The target was a DUF2780 domain-containing protein.

Target sequence: MKTITRLLSTLALCALTIHTAQAFDLGKYTNKANEAISGGSTGSSQLLSLGTNLLKSFQGNEQATNAAKGLIKSFNAEHDLGVFNYYDQIKAAGLKPSQVQTWNDVKNPLSAIILERNFDFKESGLSDLVSKASGALQNNDSTSASNYLGQLKDAASLTSGQQLLLQKIQSNLFPVK

Starting binder: PDTTGLSETALLQLEILKLMFEVMREENEKAMEAAKNQGEALAKLKRDKAEIKALEPIFLQRLIDKARREQAAQ

Predicted starting complex, target first:
């Protein structure tokens, strides 16, 4: 009994180590620094535009600026659950009305980046739902996004990590005051 | 690098690019620590580190040059 249990723990550790060593690539240097900074058509290119808007709007608010910088770093590191901790910090930063408007303009497009890179299904029906949810998020169509995300949650066998990411996206869909 | 005359938008984009390179270095360091006893994997990660170090000033300057061309065309 103990020998089998220890062997299983060792195999799990070895698999984790191999995965870590193979995982560096980091978007082969974040898609070669966003294809010369804004040449790319990926979510990384959208991050540059959305991040610039946040930093510009948040100037003069140190707490919001620091949270936005942490958000940008977490996006680039692909620490996607960590991104939502920075959503929380932005909301708690005492935003003035113009900063609230900017946050409401960019949070759903930012969430679309997380959706697309964590919900990659081979089934065409599920892949279509992800595309529709992503499009609704990018357009700030919170109602359509809520519907598509709900359909995805009901139709797909999600990992616990995917379930938590969906919960975080859904809880941030609608404008804050 | 010389950022004289750059717009506020360009300076913010440079700051974001610097943050991206911070992430590249941090994730490379984590991977090198995890692979410290895996000689071939570690050697590859050290080459990645050197490449990232060489790319940063090039891409910063490229963004500066692009921003200046765009501002001159306004």
């Amino acid at each position: 009994m103990k020998t089998i249990t220890r062997l299983l723990s060792t195999l799990a550790l070895c698999a984790l180590t191999i995965h870590t060593a193979q995982a560096f690539d980091l978007g082969k240097y974040t898609n070669k620094a966003n294809e010369a900074i804004s040449g790319g058509s990926t979510g990384s290119s959208q991050l540059l535009s959305l991040g610039t808007n946040l930093l510009k709007s948040f100037q003069g608010n140190e707490q919001a600026t620091n949270a936005a910088k942490g958000l940008i770093k977490s996006f680039n590191a692909e620490h996607d659950l960590g991104v939502f901790n920075y959503y929380d910090q932005i909301k708690a930063a005492g935003l003035k009305p113009s900063q609230v408007q900017t946050w409401n303009d960019v949070k759903n497009p930012l969430s679309a980046i997380i959706l697309e890179r964590n919900f990659d299904f081979k089934e065409s029906g599920l892949s279509d739902l992800v595309s529709k949810a992503s499009g609704a998020l990018q357009n700030n169509d919170s109602t359509s996004a809520s519907n598509y995300l709900g359909q995805l949650k009901d139709a797909a066998s999600l990992t616990s990590g995917q379930q938590l990411l969906l919960q975080k996206i859904q809880s941030n869909l609608f404008p804050v005051k | 690098p010389d950022t004289t005359g750059l717009s506020e938008t360009a300076l913010l984009q440079l700051e974001i690019l610097k943050l991206m390179f911070e992430v590249m270095r941090e994730e490379n360091e984590k991977a090198m620590e995890a692979a410290k006893n895996q000689g071939e994997a570690l050697a590859k990660l050290k080459r990645d580190k050197a490449e990232i170090k060489a790319l940063e000033p090039i891409f910063l300057q490229r963004l500066i040059d692009k921003a200046r061309r765009e501002q001159a065309a306004q």

All structures and outcomes here were computed rather than measured, and real binding may differ.

In the model, L12W+N28W appeared to leave the binder worse at binding the target. In the binder's first helix, L12 had rested against target T52, L55 and K56, and N28 against target F24. With both tryptophans, the binder could not be placed reliably, perhaps because one or both were too bulky. The starting design remained the running best.

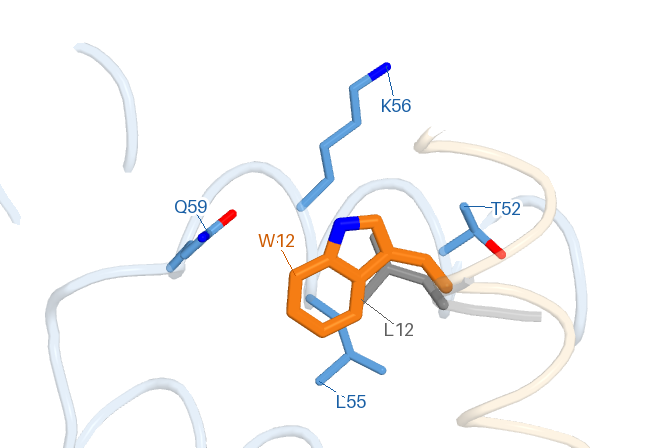
L12W beside target T52, L55, K56 and Q59, with the old side chain gray, the new one orange and target residues blue. Here and below, any dashes link polar atoms that lie close in one sampled model; some don't hold up in repeat predictions, and the text doesn't count them.

With N28H+A67N, the binder was predicted to outbind the start by a wide margin, and it became the running best. H28 kept the contact with target F24, where a compact ring may suit the phenyl group better than an amide. Position 67, in the second helix, had no lasting contact before or after. Binder Q13, L17 and M20 gained contacts with target T52, A33 and K32, respectively, but neither edit could be credited alone.

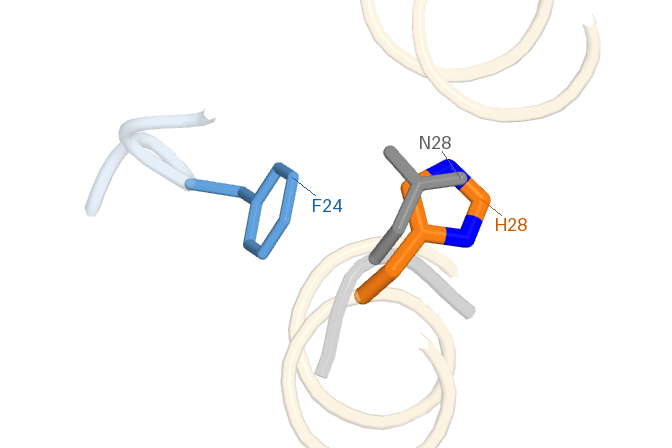
N28H beside target F24.

Predicted affinity was retained with V23T+I52L, and the running best stood. Threonine, similar in shape to valine, stayed against target N76 and A77 and hydrogen-bonded to the backbone of target K73. On the second helix, L52 kept target L26 but lost F24. Both sites seemed to tolerate a replacement of similar size.

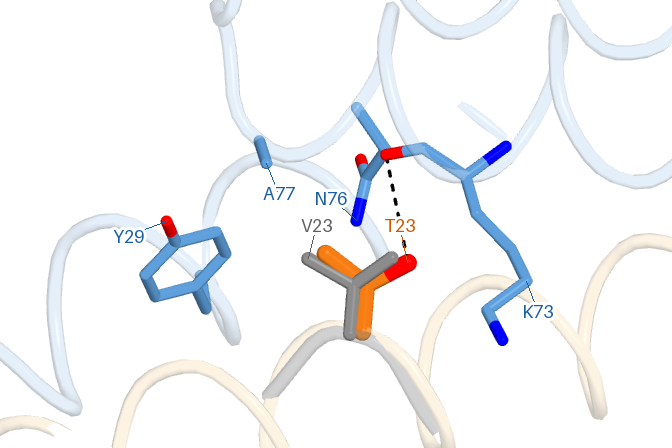
V23T among target Y29, K73, N76 and A77.

K44Y+F59I left modelled binding no better or worse and was not kept. Y44 gave up the lysine's hydrogen bond to the target F24 backbone. Binder F59 had spanned target A33, N34 and I37, whereas the smaller isoleucine reached only A33. These second-helix losses carried no evident net cost.

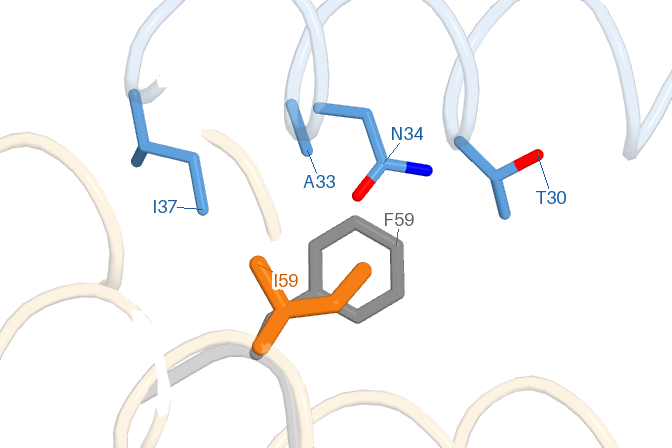
F59I near target T30, A33, N34 and I37.

The variant carrying E8Y+R62Q was expected to fall far short of the running best. Y8 lay against target K56 and Q59 but lacked the glutamate's hydrogen bond to Q59. Binder R62 had hydrogen-bonded to target N34 and leaned on I37, while the shorter glutamine only grazed A36. Either loss could have mattered.

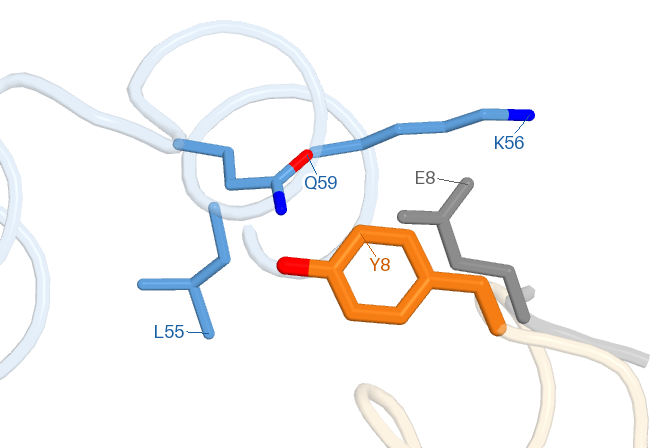
E8Y beside target L55, K56 and Q59.

Computed affinity dropped sharply with E8P+K66F. Proline lost the contacts with target K56 and Q59, and F66 did not take over the lysine's place against target I37. The binder also shifted on the target, so the damage was hard to assign to either position.

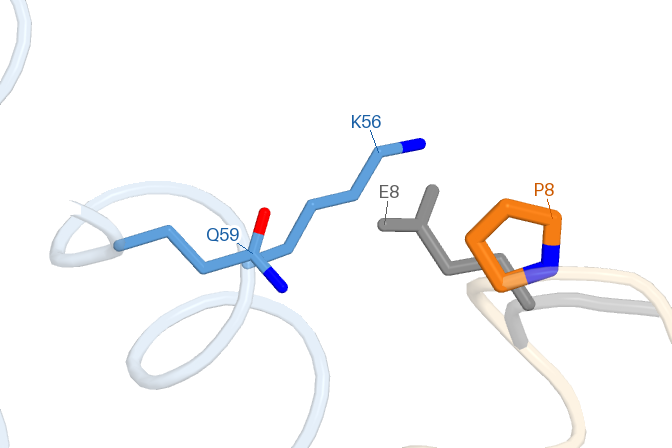
E8P near target K56 and Q59.

In the model, I16Q+E51K weakened binding. Binder I16 had nestled among target L48, G51, T52, L55 and I72. Glutamine made hydrogen bonds to T52 and the L48 backbone but lost L55, and those bonds probably did not repay the cost of burying an amide in a largely nonpolar pocket. K51 still touched target L26, as the glutamate had, though the charge reversal may also have contributed.

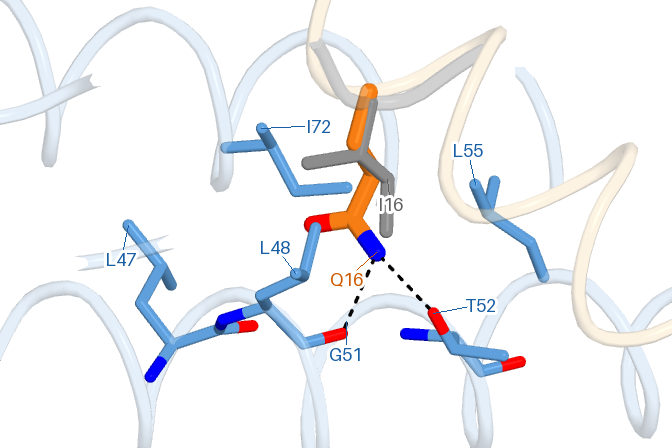
I16Q among target L48, G51, T52, L55 and I72.

With E40K+R62M included, the binder was predicted to bind far more tightly, and this variant became the running best. Loop position 40 made no persistent contact as either residue. M62 gave up the hydrogen bond to target N34 but stayed on I37, and binder K66 gained a hydrogen bond to the I37 backbone. An uncharged, nonpolar side chain plausibly suited that isoleucine better, although the changed loop charge could have helped too.

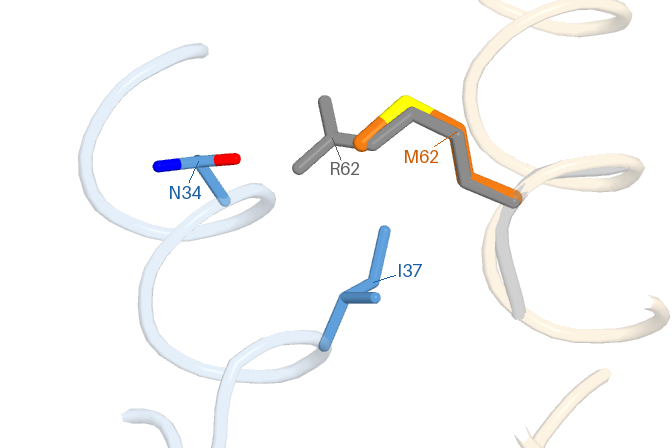
R62M beside target N34 and I37, with the old binder laid onto the new pose.

Predicted affinity held steady with K44G+E51D, which was not carried forward. Glycine lost the lysine's contact with target I18 and its hydrogen bond to the F24 backbone, while D51 still reached target L26. As with K44Y, that bond looked dispensable.

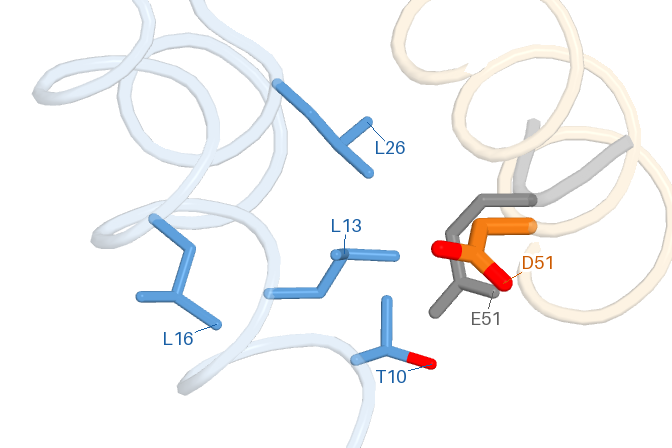
E51D near target T10, L13, L16 and L26.

R47I+F59V appeared to leave the modelled binder much worse at binding. R47 had made no stable contact, but I47 engaged target D25 and Y29. V59 kept only target A33, letting go of N34 and I37, and the binder moved out of its former position. Since isoleucine at 59 had shed the same contacts harmlessly, the cause may have been I47, the still smaller valine, or both.

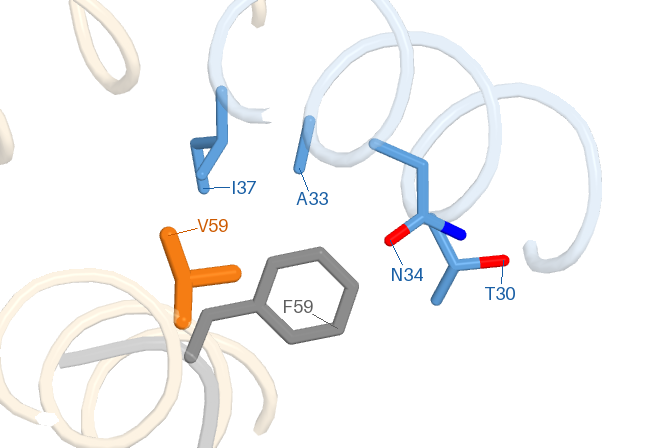
F59V near target T30, A33, N34 and I37.

A binder with A31Y+E51M was expected to track the running best closely, and did not replace it. Y31 extended the alanine's contact with target F24 to Q22 and A23, while binder E27 lost touch with F24. M51 stayed on target L26. The tyrosine's wider reach brought no apparent net benefit.

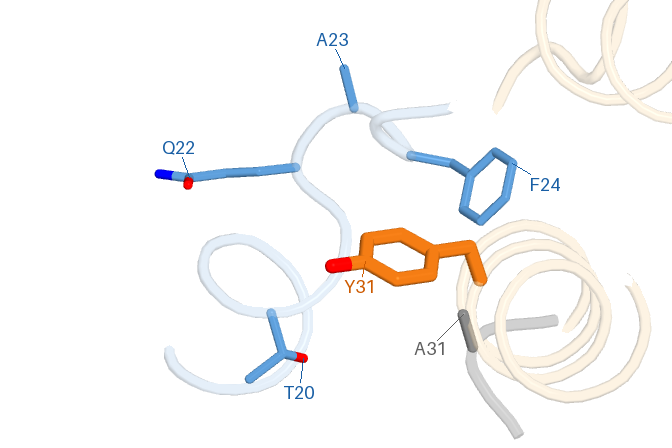
A31Y beside target T20, Q22, A23 and F24.

Computed affinity was essentially unchanged by E8P+D48E, so neither edit was kept. P8 lost the hydrogen bond to target Q59, while neighbouring binder T9 gained one to target K56. E48 lay against target F24 and L26, as the aspartate had. Proline was thus tolerable here, hinting that the earlier drop with E8P+K66F owed more to K66F or to the different background.

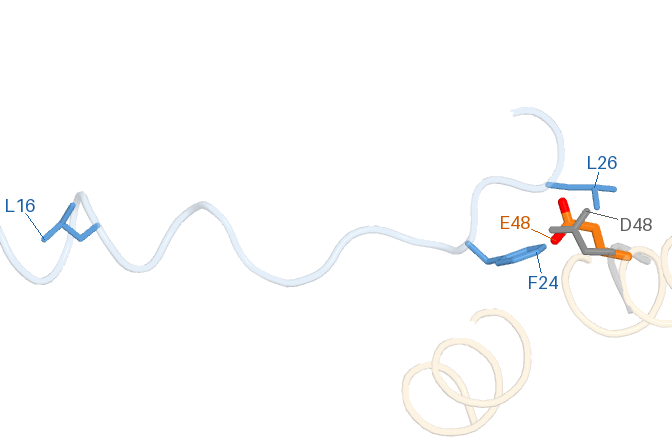
D48E near target L16, F24 and L26.

In the model, F21V+E51D made binding far worse. Binder F21 had only brushed target A33, valine made no lasting contact, and D51 now just skimmed target L26. Because E51D had been tolerated alongside K44G, suspicion fell on F21V. Its direct contact was too slight to explain the drop, but the ring may have braced binder M20 and M24, which lost target A33 and T30, respectively.

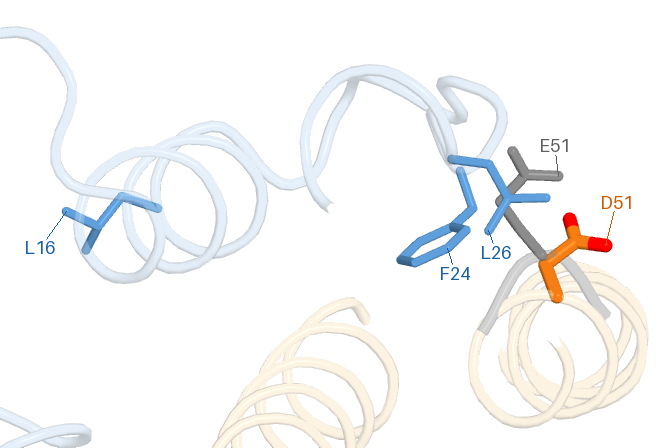
E51D near target L16, F24 and L26.

With E51D+M62I, the binder was predicted to keep pace with the running best, which stayed in place. D51 kept target L26 and added a salt bridge to target R6, with no net gain. I62 covered target I37 as methionine had, consistent with that spot accepting nonpolar side chains of different shapes.

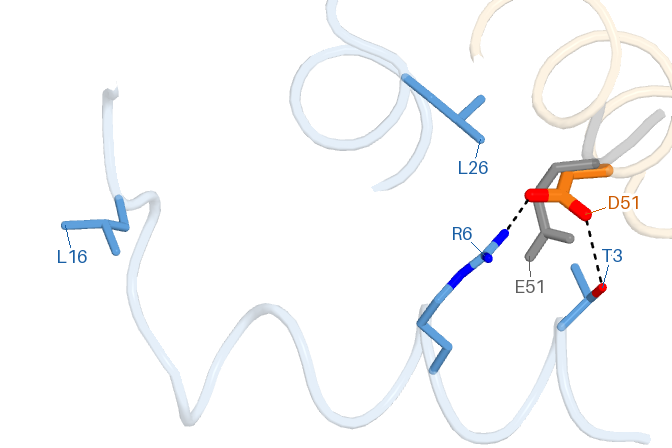
E51D near target T3, R6, L16 and L26.

Predicted affinity was greatly diminished by E8L+E22F. Binder E8 had hydrogen-bonded to target Q59, and E22 had formed a salt bridge with target K73. Neither nonpolar replacement could make such bonds, and the variant had no trustworthy docked arrangement to inspect. Since E8 had once been replaced without cost, E22F seemed the likelier cause.

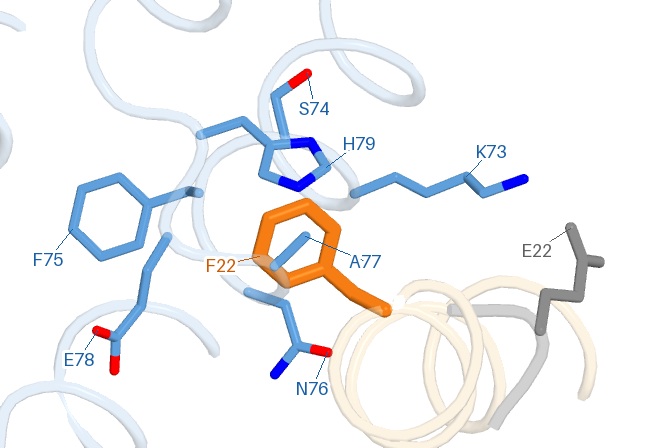
E22F near target K73, N76 and A77, with the variant laid onto the earlier design's pose.

L19Q+E27Q left the binder much poorer at binding in the model. L19 had lain against target K69, I72 and K73. Glutamine added hydrogen bonds to target N76 and the backbone of K69 and K73, but binder E22 lost its salt bridge to K73 and binder V23 its contact there. Q27 kept the glutamate's contacts with target F24 and Y29, so the trouble probably came from a polar group unsettling the packing around K73.

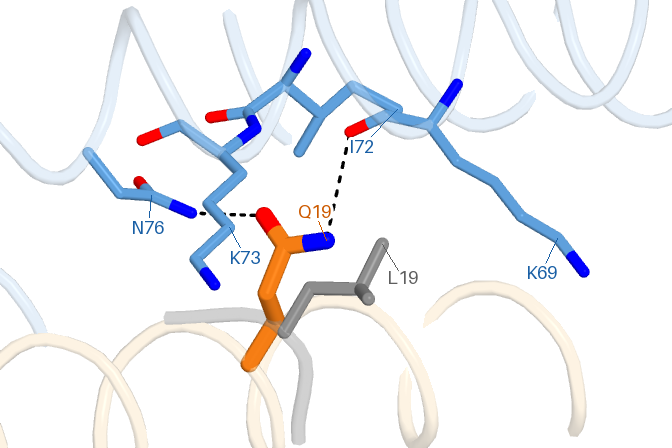
L19Q among target K69, I72, K73 and N76.

The variant with Q13M+E27Y was expected to underperform the running best. M13 kept the glutamine's contacts with target L48 and T52. Y27 held target F24 and Y29, reached A77 and hydrogen-bonded to H79, but binder M24 and D48 both came away from target L26. The larger ring may have won its new contacts at the expense of existing ones.

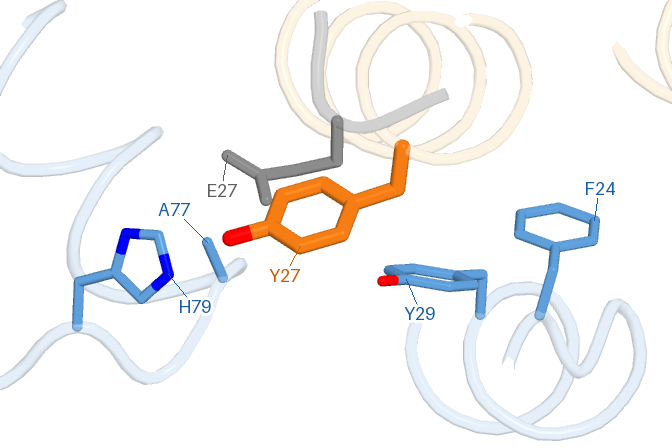
E27Y among target F24, Y29, A77 and H79.

Computed affinity fell with E8D+E26Q. The shorter D8 no longer reached target Q59, though binder T9 again bonded to target K56. Neutral Q26 made only glancing contact with target K73, where the glutamate had formed a salt bridge. The same exchange at positions 8 and 9 had been harmless in E8P+D48E, which pointed to the lost salt bridge.

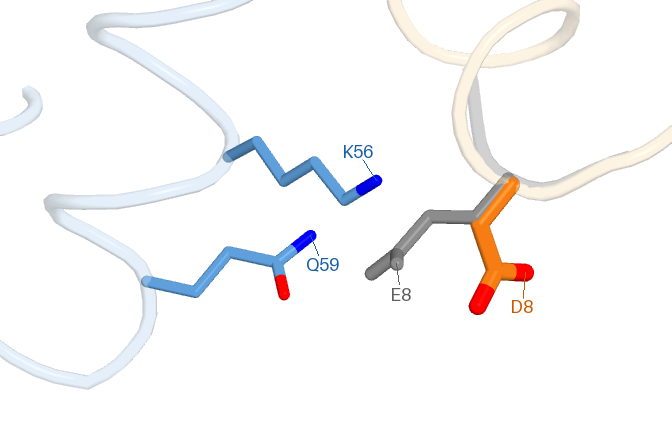
E8D near target K56 and Q59.

The best design overall carried N28H+E40K+R62M+A67N and was predicted to bind far better than the start, with a confidently modelled interface.

Final binder: PDTTGLSETALLQLEILKLMFEVMREEHEKAMEAAKNQGKALAKLKRDKAEIKALEPIFLQMLIDKNRREQAAQ

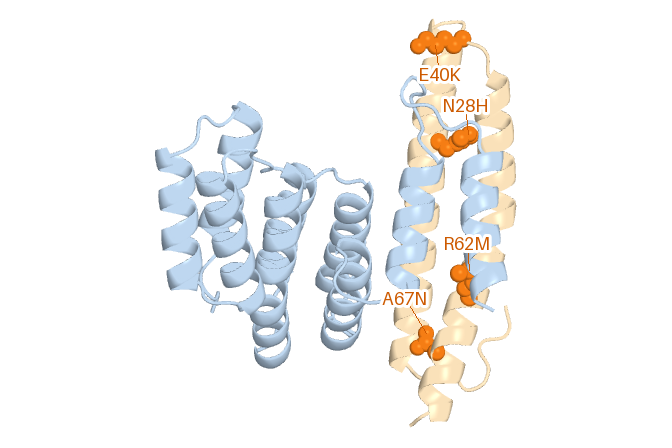
The whole final complex, with the target pale blue, the binder pale orange and side chains that differ from the start as orange spheres.

The predictions favored a largely nonpolar face along the binder's first helix, although edits always came in pairs and each position's role remained an inference. Binder L12, I16 and L19 covered the target surface around L48, L55 and I72, while binder L17, M20, V23 and M24 continued the face across target Y29, A33 and I37. At its edge, glutamates at binder 22 and 26 paired with target K73. The best design also set histidine at 28 against target F24 and kept phenylalanine at 21, perhaps as internal support. On the second helix, the predictions favored methionine or isoleucine at 62, gathered with binder F59, L63 and K66 around target I37.

They disfavored variants that put glutamine at binder 16 or 19, removed the negative charge at 22 or 26, shrank 21 to valine, placed tryptophans at both 12 and 28, or combined R47I with F59V. Binder positions 23, 31, 44, 48, 51 and 52 accepted some change without predicted gain. Extra hydrogen bonds or a wider footprint did not appear to pay when they disturbed the nonpolar packing or the salt bridges to target K73.